# Nanobody substitutions against a DUF2280 domain-containing protein

The target was a DUF2280 domain-containing protein from Pseudomonadota, possibly a single domain of it.

Target sequence: MAALKDEVKLFIVNALACFDAPTQVSIAVKEEFGLDVSRQQVSCYDPNTYVGRNLSQKWRTIFEKTRTKFRATAEEIPIASKAFRLRGLGRLGSI

Starting nanobody, numbered sequentially along the chain: EVQLVESGGGVVQPGGSLRLSCVASRIIFILDYLAWYRQTPGNQRDWLATIIDGDYIFYADSVKGRFTVSRDNAKNTVYLQMNSLRPEDTALYYCRDIYFGYWGQGTLVTVSS

Predicted structure:
């Protein structure tokens, strides 16, 4: 059984760091990669959850950097680009 | 509106090298989260590599050791250095901002003798 590729892990970590709900991330993974990844498995990539508490330092650091950049963007450009960020996931349509 | 522009494609012989560039028209965080993909006709785009914030670089197994991603912060440019090119590397190469999800238009790489 193959583990999730780094591309998929990174997709999940970045989406969660930008405050996307695990259910929406699971849907986006199916749309982008054709993979069935449950919301419970998605939550393992959020270091702020009990199930994600042992996320490796590499992924934890990426999560934290992404969240920091998201907050800075939201403060200067309030939510205006959230729909575009999620467009690459395939579920919000074209820009 | 954000645009990503790839360049550096061309025709090269097997075993050769090319360096592709990706430049964004706006600089708000676009180059902090950049990935390279390629596409052959009739197939989905294949992920090649991702660079996060200049510090974390991930490669697909198919290109490890041959392709290198780098960033020049002074020029706001991300590069894909492709070495030891093979005919199966012939494809349209795209950069993608994985934070906002924008795609470039692509640059064609042809590897043939």
């Amino acid at each position: 059984m193959a583990a999730l590729k780094d591309e998929v892990k990174l997709f999940i970590v970045n989406a969660l760091a930008c405050f996307d709900a695990p259910t929406q991330v699971s849907i986006a993974v199916k749309e982008e990669f054709g993979l069935d990844v449950s919301r419970q498995q998605v939550s393992c990539y959020d270091p702020n959850t009990y199930v994600g508490r042992n996320l490796s330092q590499k992924w934890r650091t990426i999560f934290e950097k992404t969240r920091t950049k998201f907050r800075a963007t939201a403060e200067e450009i309030p939510i205006a680009s959230k729909a575009f960020r999620l467009r690459g996931l395939g579920r919000l349509g074209s820009i | 509106e954000v645009q990503l522009v790839e360049s550096g494609g061309g025709v090269v012989q097997p075993g050769g090298s090319l360096r592709l560039s990706c430049v964004a028209s706006r600089i708000i965080f676009i180059l902090d989260y950049l990935a390279w993909y390629r596409q052959t006709p009739g197939n989905q785009r294949d992920w090649l590599a991702t660079i996060i914030d200049g510090d974390y670089i991930f490669y697909a197994d198919s290109v490890k050791g041959r392709f290198t991603v780098s960033r020049d912060n002074a020029k706001n440019t991300v590069y894909l250095q492709m070495n030891s090119l093979r005919p199966e590397d012939t494809a349209l190469y795209y950069c993608r901002d994985i934070y906002f999800g924008y795609w470039g238009q692509g640059t064609l790489v042809t590897v043939s003798s």

All structures and outcomes here were model predictions, and none was checked by experiment.

## Trial 1: F29I, F58H, R96D, I98P

With F29I, F58H, R96D and I98P, the nanobody was predicted to fall far behind the incumbent, the best design so far. No reliable pose emerged. Binder Phe58 in CDR2 had lain against target Asp6, Leu10, Lys58, Trp59 and Ile62, a patch that polar histidine may suit poorly. R96D also reversed a charge that had paired with target Glu32, so the cause was ambiguous.

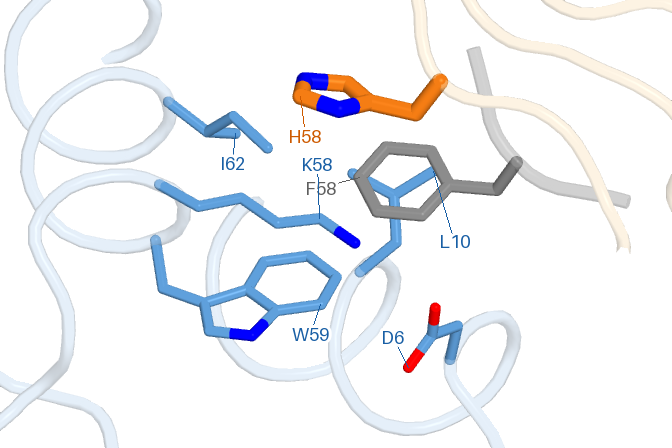
Binder F58H beside target Asp6, Leu10, Lys58, Trp59 and Ile62, with the old side chain gray, the new one orange and target residues blue. Here and below, any dashes link polar atoms that lie close in one sampled model; the text counts only contacts that most of the models share.

## Trial 2: D32A, Y33E, F58M, Y99L

D32A, Y33E, F58M and Y99L together likely disfavored complex formation, and the pose became uncertain. The set removed binder Asp32's salt bridge to target Lys69 and three aromatic rings, including those of Tyr33, which had hydrogen-bonded to target Thr66, and Tyr99, which had rested on target Phe70.

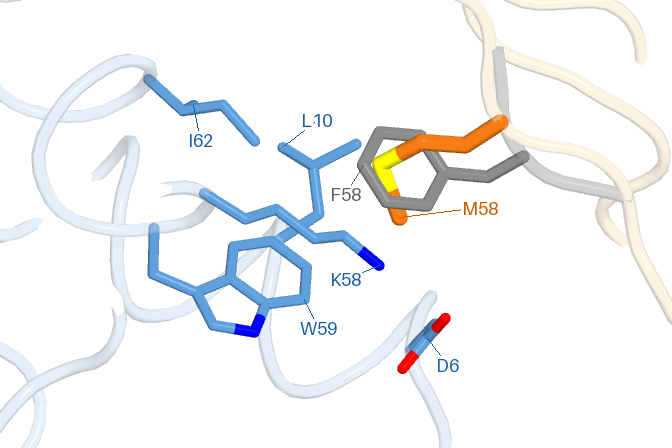
Binder F58M with target Asp6, Leu10, Lys58, Trp59 and Ile62.

## Trial 3: I52L, F58P, R96Y, Y99H

The next substitutions were I52L, F58P, R96Y and Y99H. Relative to the incumbent, predicted affinity was sharply lowered, with no dependable pose. Binder Ile52 and Phe58 had both touched target Leu10. Proline, lacking a backbone NH and an aromatic ring, may have distorted CDR2, though any of the four could have contributed.

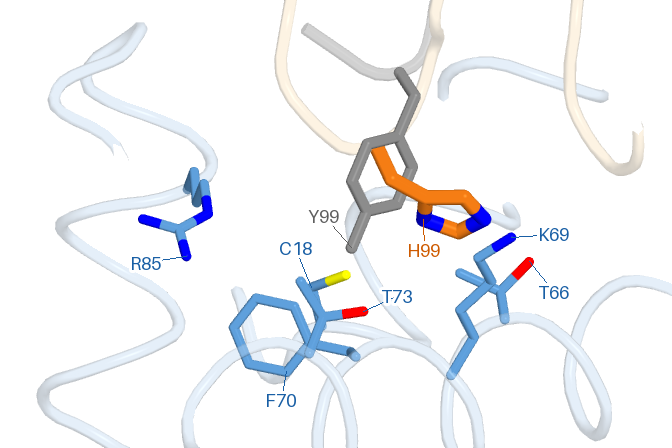
Binder Y99H with target Cys18, Thr66, Lys69, Phe70, Thr73 and Arg85.

## Trial 4: Y33W

In the Y33W variant, modelled recognition of the target was poorer, and placement was unreliable. Binder Tyr33 in CDR1 had hydrogen-bonded to the side chain and backbone of target Thr66 while leaning on Thr66 and Lys69. The larger indole may have been unable to fit with its donor correctly aimed.

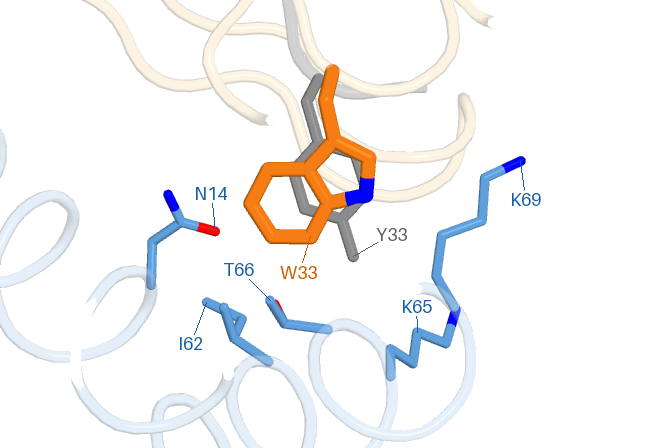
Binder Y33W with target Asn14, Ile62, Lys65, Thr66 and Lys69.

## Trial 5: Y102Q

Y102Q came out behind the incumbent in the predictions, without a settled pose. Binder Tyr102 in CDR3 had made no consistent target contact, so the contacts did not explain the loss.

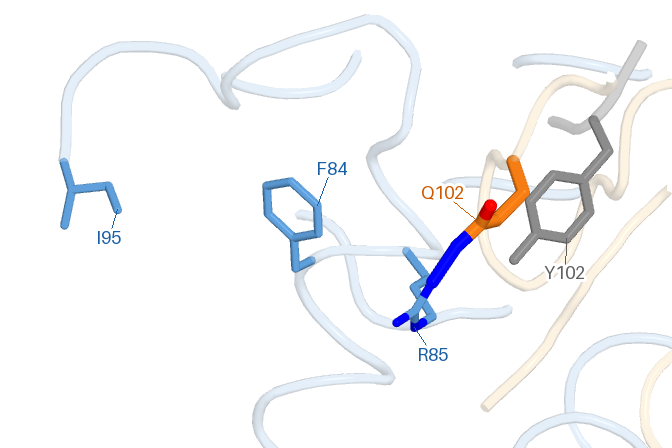
Binder Y102Q with target Phe84, Arg85 and Ile95.

## Trial 6: F29Y, Y33H, Y56F, I57L

F29Y, Y33H, Y56F and I57L together likely favored complex formation, and all four were carried into a new incumbent. Binder Phe29 had simply rested on target Thr73, whereas Tyr29, with its added hydroxyl, hydrogen-bonded to that side chain and to the backbone of Ala72 and Thr73. Binder His33 kept a hydrogen bond to target Thr66. Binder Phe56 stayed against target Lys58, Thr61 and Ile62 but left Lys65, while position 57 remained out of contact.

The pose shifted, bringing binder Ile98, Tyr99 and Phe100 against target Asn14, Lys69 and Ile77, respectively. Binder Tyr37 lost its hydrogen bond to target Glu7, and binder Asp32 kept only its salt bridge to target Lys69. No substitution could be credited alone.

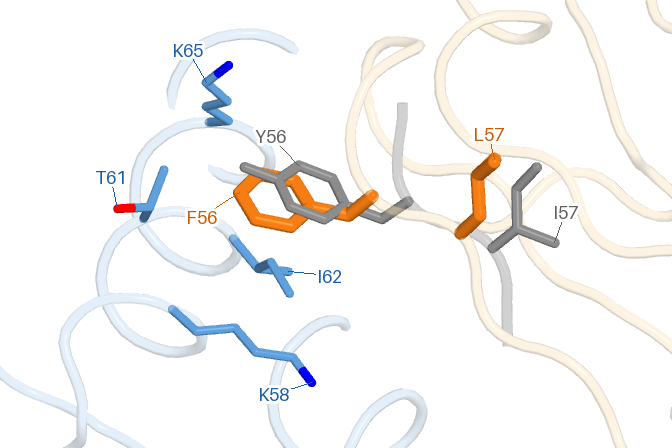
Binder Y56F and I57L with target Lys58, Thr61, Ile62 and Lys65.

## Trial 7: H33F, D53E, F58Y, I98V

This trial combined H33F, D53E, F58Y and I98V. Computed affinity fell far below the incumbent's, and no trustworthy pose remained. Phenylalanine could not reproduce binder His33's hydrogen bond to target Thr66, and glutamate lengthened the side chain that had paired with target Lys65 and Lys69. Individually modest changes may have added up.

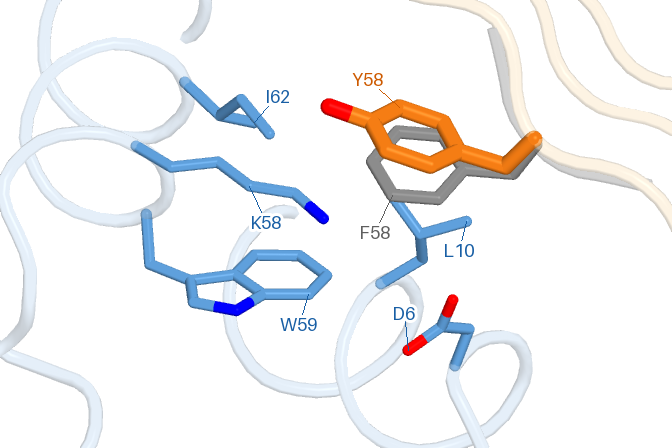
Binder F58Y, overlaid on the earlier design's pose, with target Asp6, Leu10, Lys58, Trp59 and Ile62.

## Trial 8: T50L

In the T50L variant, predicted recognition was much poorer, with no clear docking position. Binder Thr50 in CDR2 had sat against target Leu10. Leucine might seem a natural partner for another leucine, but the result suggested that this spot needed threonine's compact, beta-branched shape.

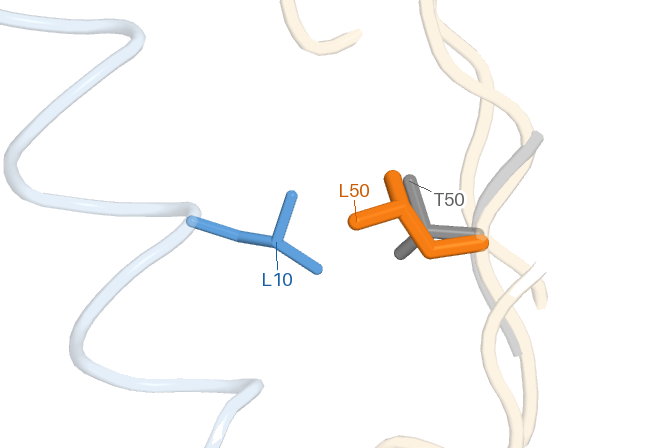
Binder T50L, overlaid on the earlier design's pose, with target Leu10.

## Trial 9: I52R

I52R was predicted to finish far behind the incumbent and could not be placed reliably. Binder Ile52 had also touched target Leu10. A long, charged side chain was probably costly to accommodate against that nonpolar surface.

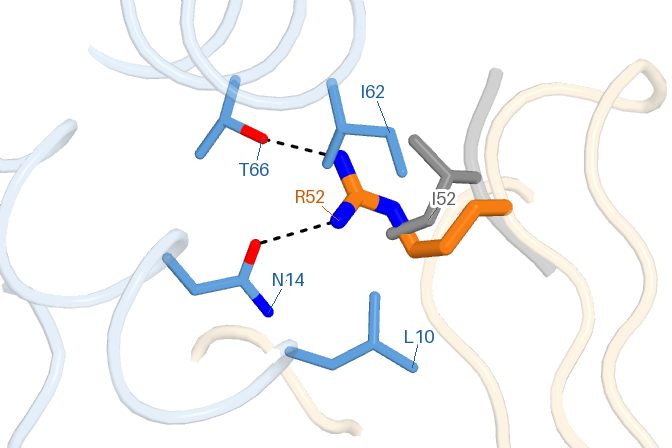
Binder I52R with target Leu10, Asn14, Ile62 and Thr66.

## Trial 10: I27R, D32S, F58Q, R96I

I27R, D32S, F58Q and R96I likely disfavored complex formation strongly, leaving the pose unresolved. The binder gave up the charges that had paired with target Lys69 and Glu32. It also put polar groups where its Ile27 had met target Ile77 and its Phe58 had covered the Leu10 patch. These effects could not be separated.

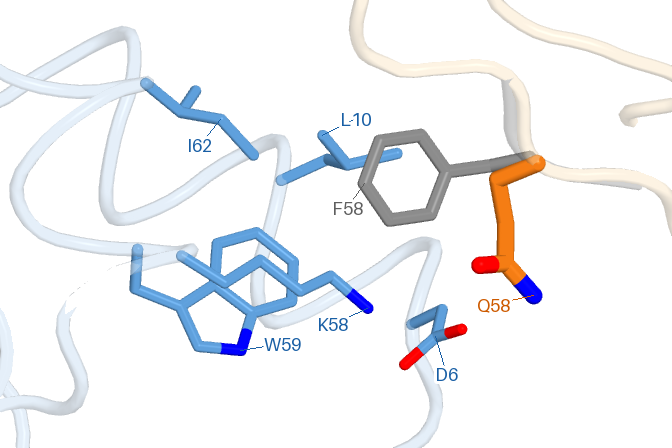
Binder F58Q, overlaid on the earlier design's pose, with target Asp6, Leu10, Lys58, Trp59 and Ile62.

## Trial 11: F58M

Here F58M was made alone. Relative to the incumbent, predicted affinity was greatly lowered, and no convincing pose was found. Methionine is hydrophobic but flexible, so the patch around target Leu10, Trp59 and Ile62 apparently needed the shape of phenylalanine's flat ring as well as its nonpolar character.

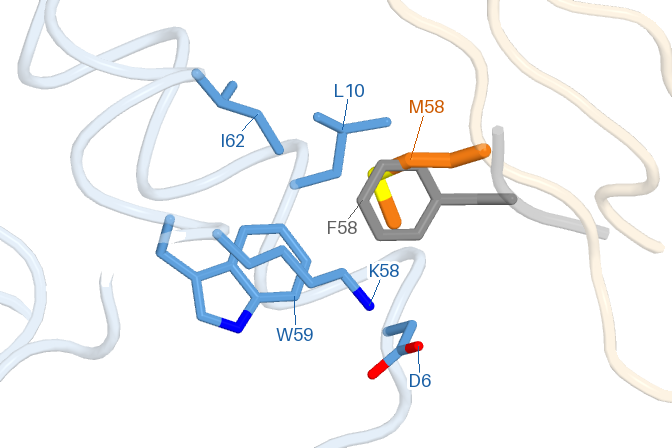
Binder F58M with target Asp6, Leu10, Lys58, Trp59 and Ile62.

## Trial 12: I27L

In the I27L variant, modelled recognition was essentially intact, and the incumbent stayed. Binder Leu27 in CDR1 touched target Ile77, as isoleucine had, and also reached Glu76. This contact seemed indifferent to where the side chain branched.

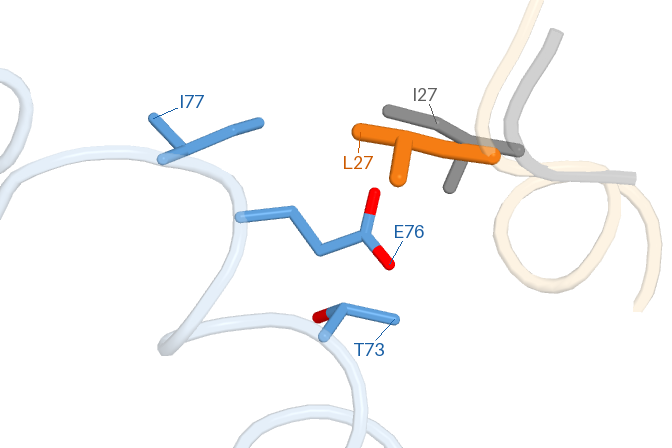
Binder I27L with target Thr73, Glu76 and Ile77.

## Trial 13: Y29K

Y29K came out about level with the incumbent in the predictions and was not kept. Binder Lys29 lost tyrosine's hydrogen bonds to target Ala72 and Thr73, but still lay against Thr73 and formed a salt bridge with Glu76. The pose shifted, bringing binder His33 onto target Lys69. The new contacts may have offset the lost ones.

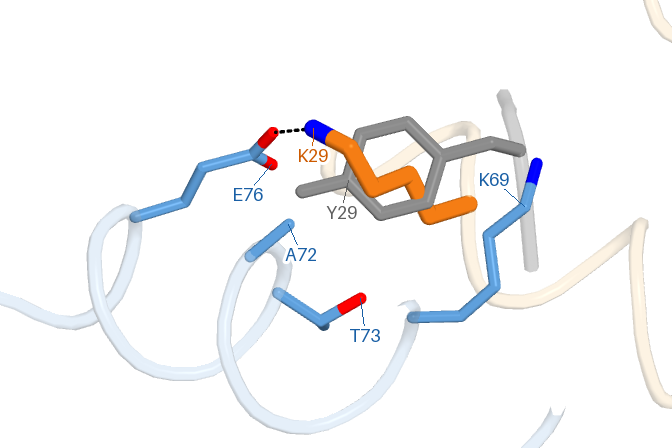
Binder Y29K with target Lys69, Ala72, Thr73 and Glu76.

## Trial 14: Y99F

Y99F likely favored complex formation by a large margin, and it was carried into a new incumbent. Binder Tyr99 in CDR3 had contacted target Cys18, Lys69 and Phe70, with a backbone hydrogen bond to Arg85. Phe99 lost that bond but extended its packing to target Thr66 and Thr73. Removing the hydroxyl plausibly let the ring settle between the helices without burying an unpaired polar group.

As the pose shifted, binder Ile30 gained a backbone hydrogen bond to target Lys69. The gain came despite lost salt bridges from binder Asp53 to target Lys69 and binder Asp55 to target Lys65, and binder Ile98's departure from target Asn14.

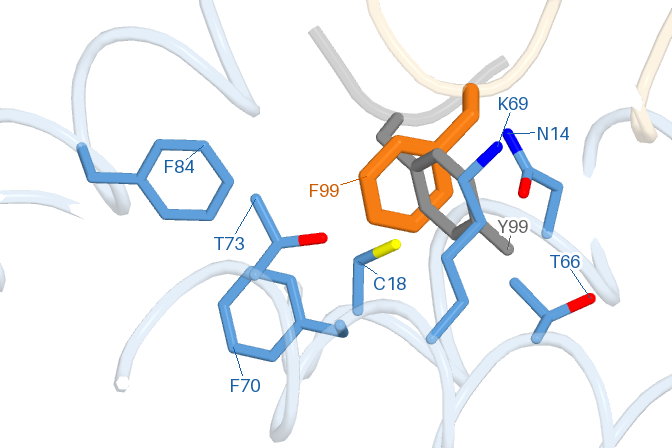
Binder Y99F with target Asn14, Cys18, Thr66, Lys69, Phe70, Thr73 and Phe84.

## Trial 15: T50N, D55L, F56Y, F58P

T50N, D55L, F56Y and F58P all fell in CDR2. Predicted affinity dropped steeply from the incumbent's, without a credible pose. Binder Asp55 had only grazed target Lys65, and tyrosine had occupied position 56 originally. The changes at binder Thr50 and Phe58, both against target Leu10, were likelier causes.

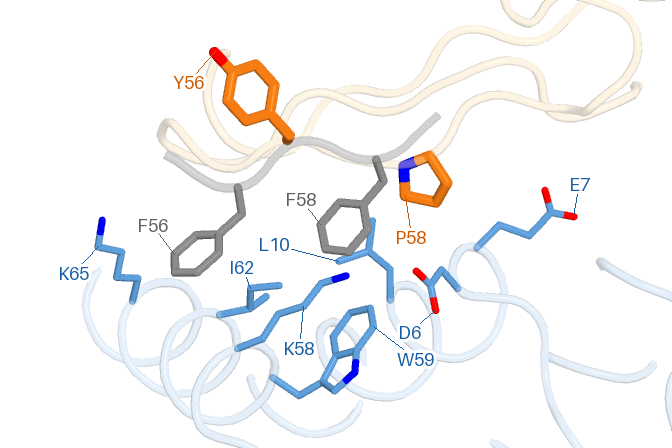
Binder F58P and F56Y with target Asp6, Glu7, Leu10, Lys58, Trp59, Ile62 and Lys65.

## Trial 16: D32E, T50R, D53R, F100G

In the variant with D32E, T50R, D53R and F100G, computed recognition was far poorer and the pose indeterminate. Arginines replaced binder Thr50, beside target Leu10, and binder Asp53, which had paired with target Lys65, inviting crowding and repulsion. Glycine also removed the ring that had rested on target Thr73 and Phe84.

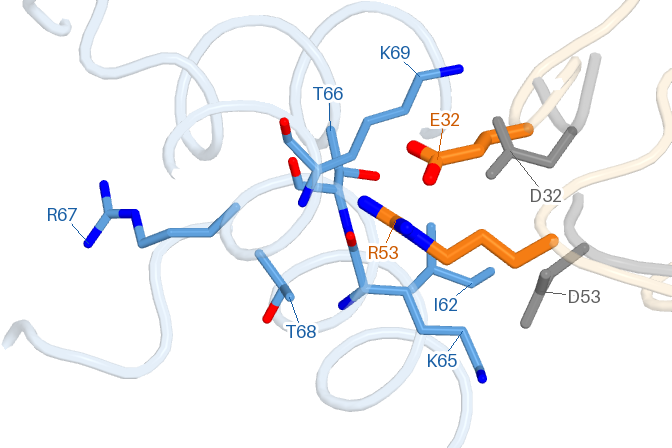
Binder D53R and D32E, overlaid on the earlier design's pose, with target Ile62, Lys65, Thr66, Arg67, Thr68 and Lys69.

## Trial 17: D53G

D53G was predicted to trail the incumbent. Binder Asp53 had packed against target Lys65 and formed a salt bridge with it, whereas glycine hardly reached it. In the shifted pose, binder Tyr29, His33 and Ile52 gained contacts with target Thr73, Lys69 and Ile62, respectively, which apparently did not make up for the lost charge pair.

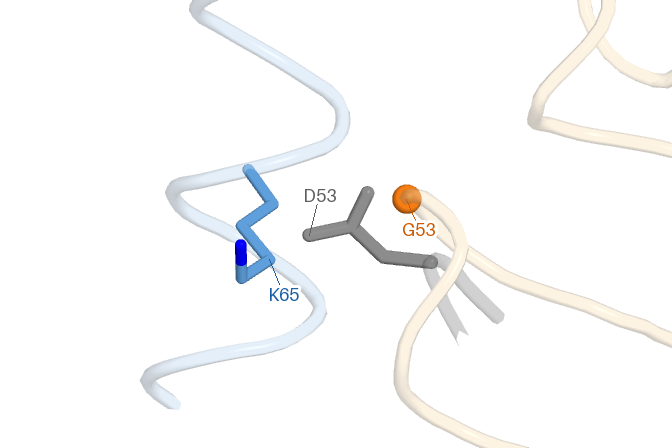
Binder D53G with target Lys65.

## Trial 18: F56G, F58I, F99Y, G101S

F56G, F58I, F99Y and G101S likely disfavored complex formation heavily, and no firm pose was obtained. The binder lost both CDR2 rings that had lain against target Lys58 and Ile62, and regained the hydroxyl at position 99. Its Gly101 had made no stable contact, and the individual costs remained unknown.

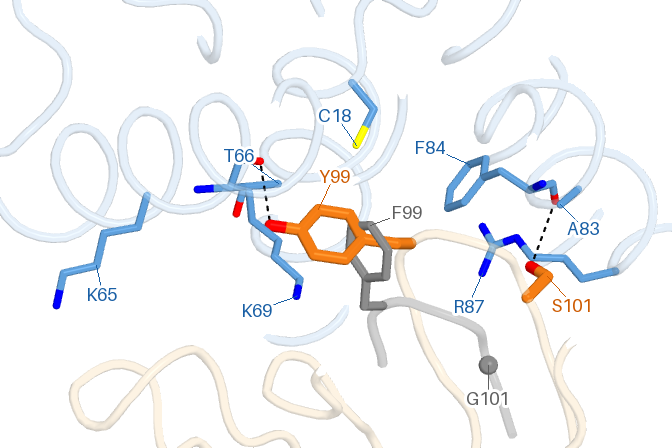
Binder F99Y and G101S with target Cys18, Lys65, Thr66, Lys69, Ala83, Phe84 and Arg87.

## The resulting design

The best design came from trial 14 and carried F29Y, Y33H, Y56F, I57L and Y99F. It was predicted to be far better than the start, although its modelled interface was only moderately certain.

Final sequence: EVQLVESGGGVVQPGGSLRLSCVASRIIYILDHLAWYRQTPGNQRDWLATIIDGDFLFYADSVKGRFTVSRDNAKNTVYLQMNSLRPEDTALYYCRDIFFGYWGQGTLVTVSS

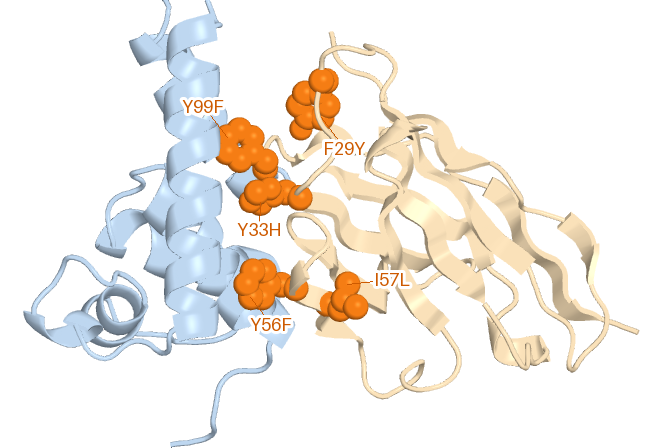
The whole final complex, with the target pale blue, the binder pale orange and side chains that differ from the start as orange spheres.

## What the predictions favored

The predictions favored phenylalanine at two anchors on the target's helices: binder position 58 against target Leu10, Trp59 and Ile62, and position 99 against target Cys18, Thr66, Lys69, Phe70 and Thr73. Binder Phe56 and Phe100 flanked them, and framework Trp47 met target Glu7, though none of these three was varied alone.

Around the anchors, the preferred design had a compact Thr50, a nonpolar Ile52 and an acidic Asp53 facing target Lys65. Binder Asp32 paired with target Lys69 and His33 hydrogen-bonded to target Thr66, although neither was isolated as essential. Binder Tyr29 ended up hydrogen-bonded to target Lys69, but earlier that position had tolerated lysine, as position 27 had leucine.

The predictions argued against replacing Phe58, a hydroxyl on the ring at 99, leucine at 50, arginine at 52, tryptophan at 33 and stripping the side chain from 53. They also cautioned against treating a residue without target contacts, such as binder Tyr102, as free to change.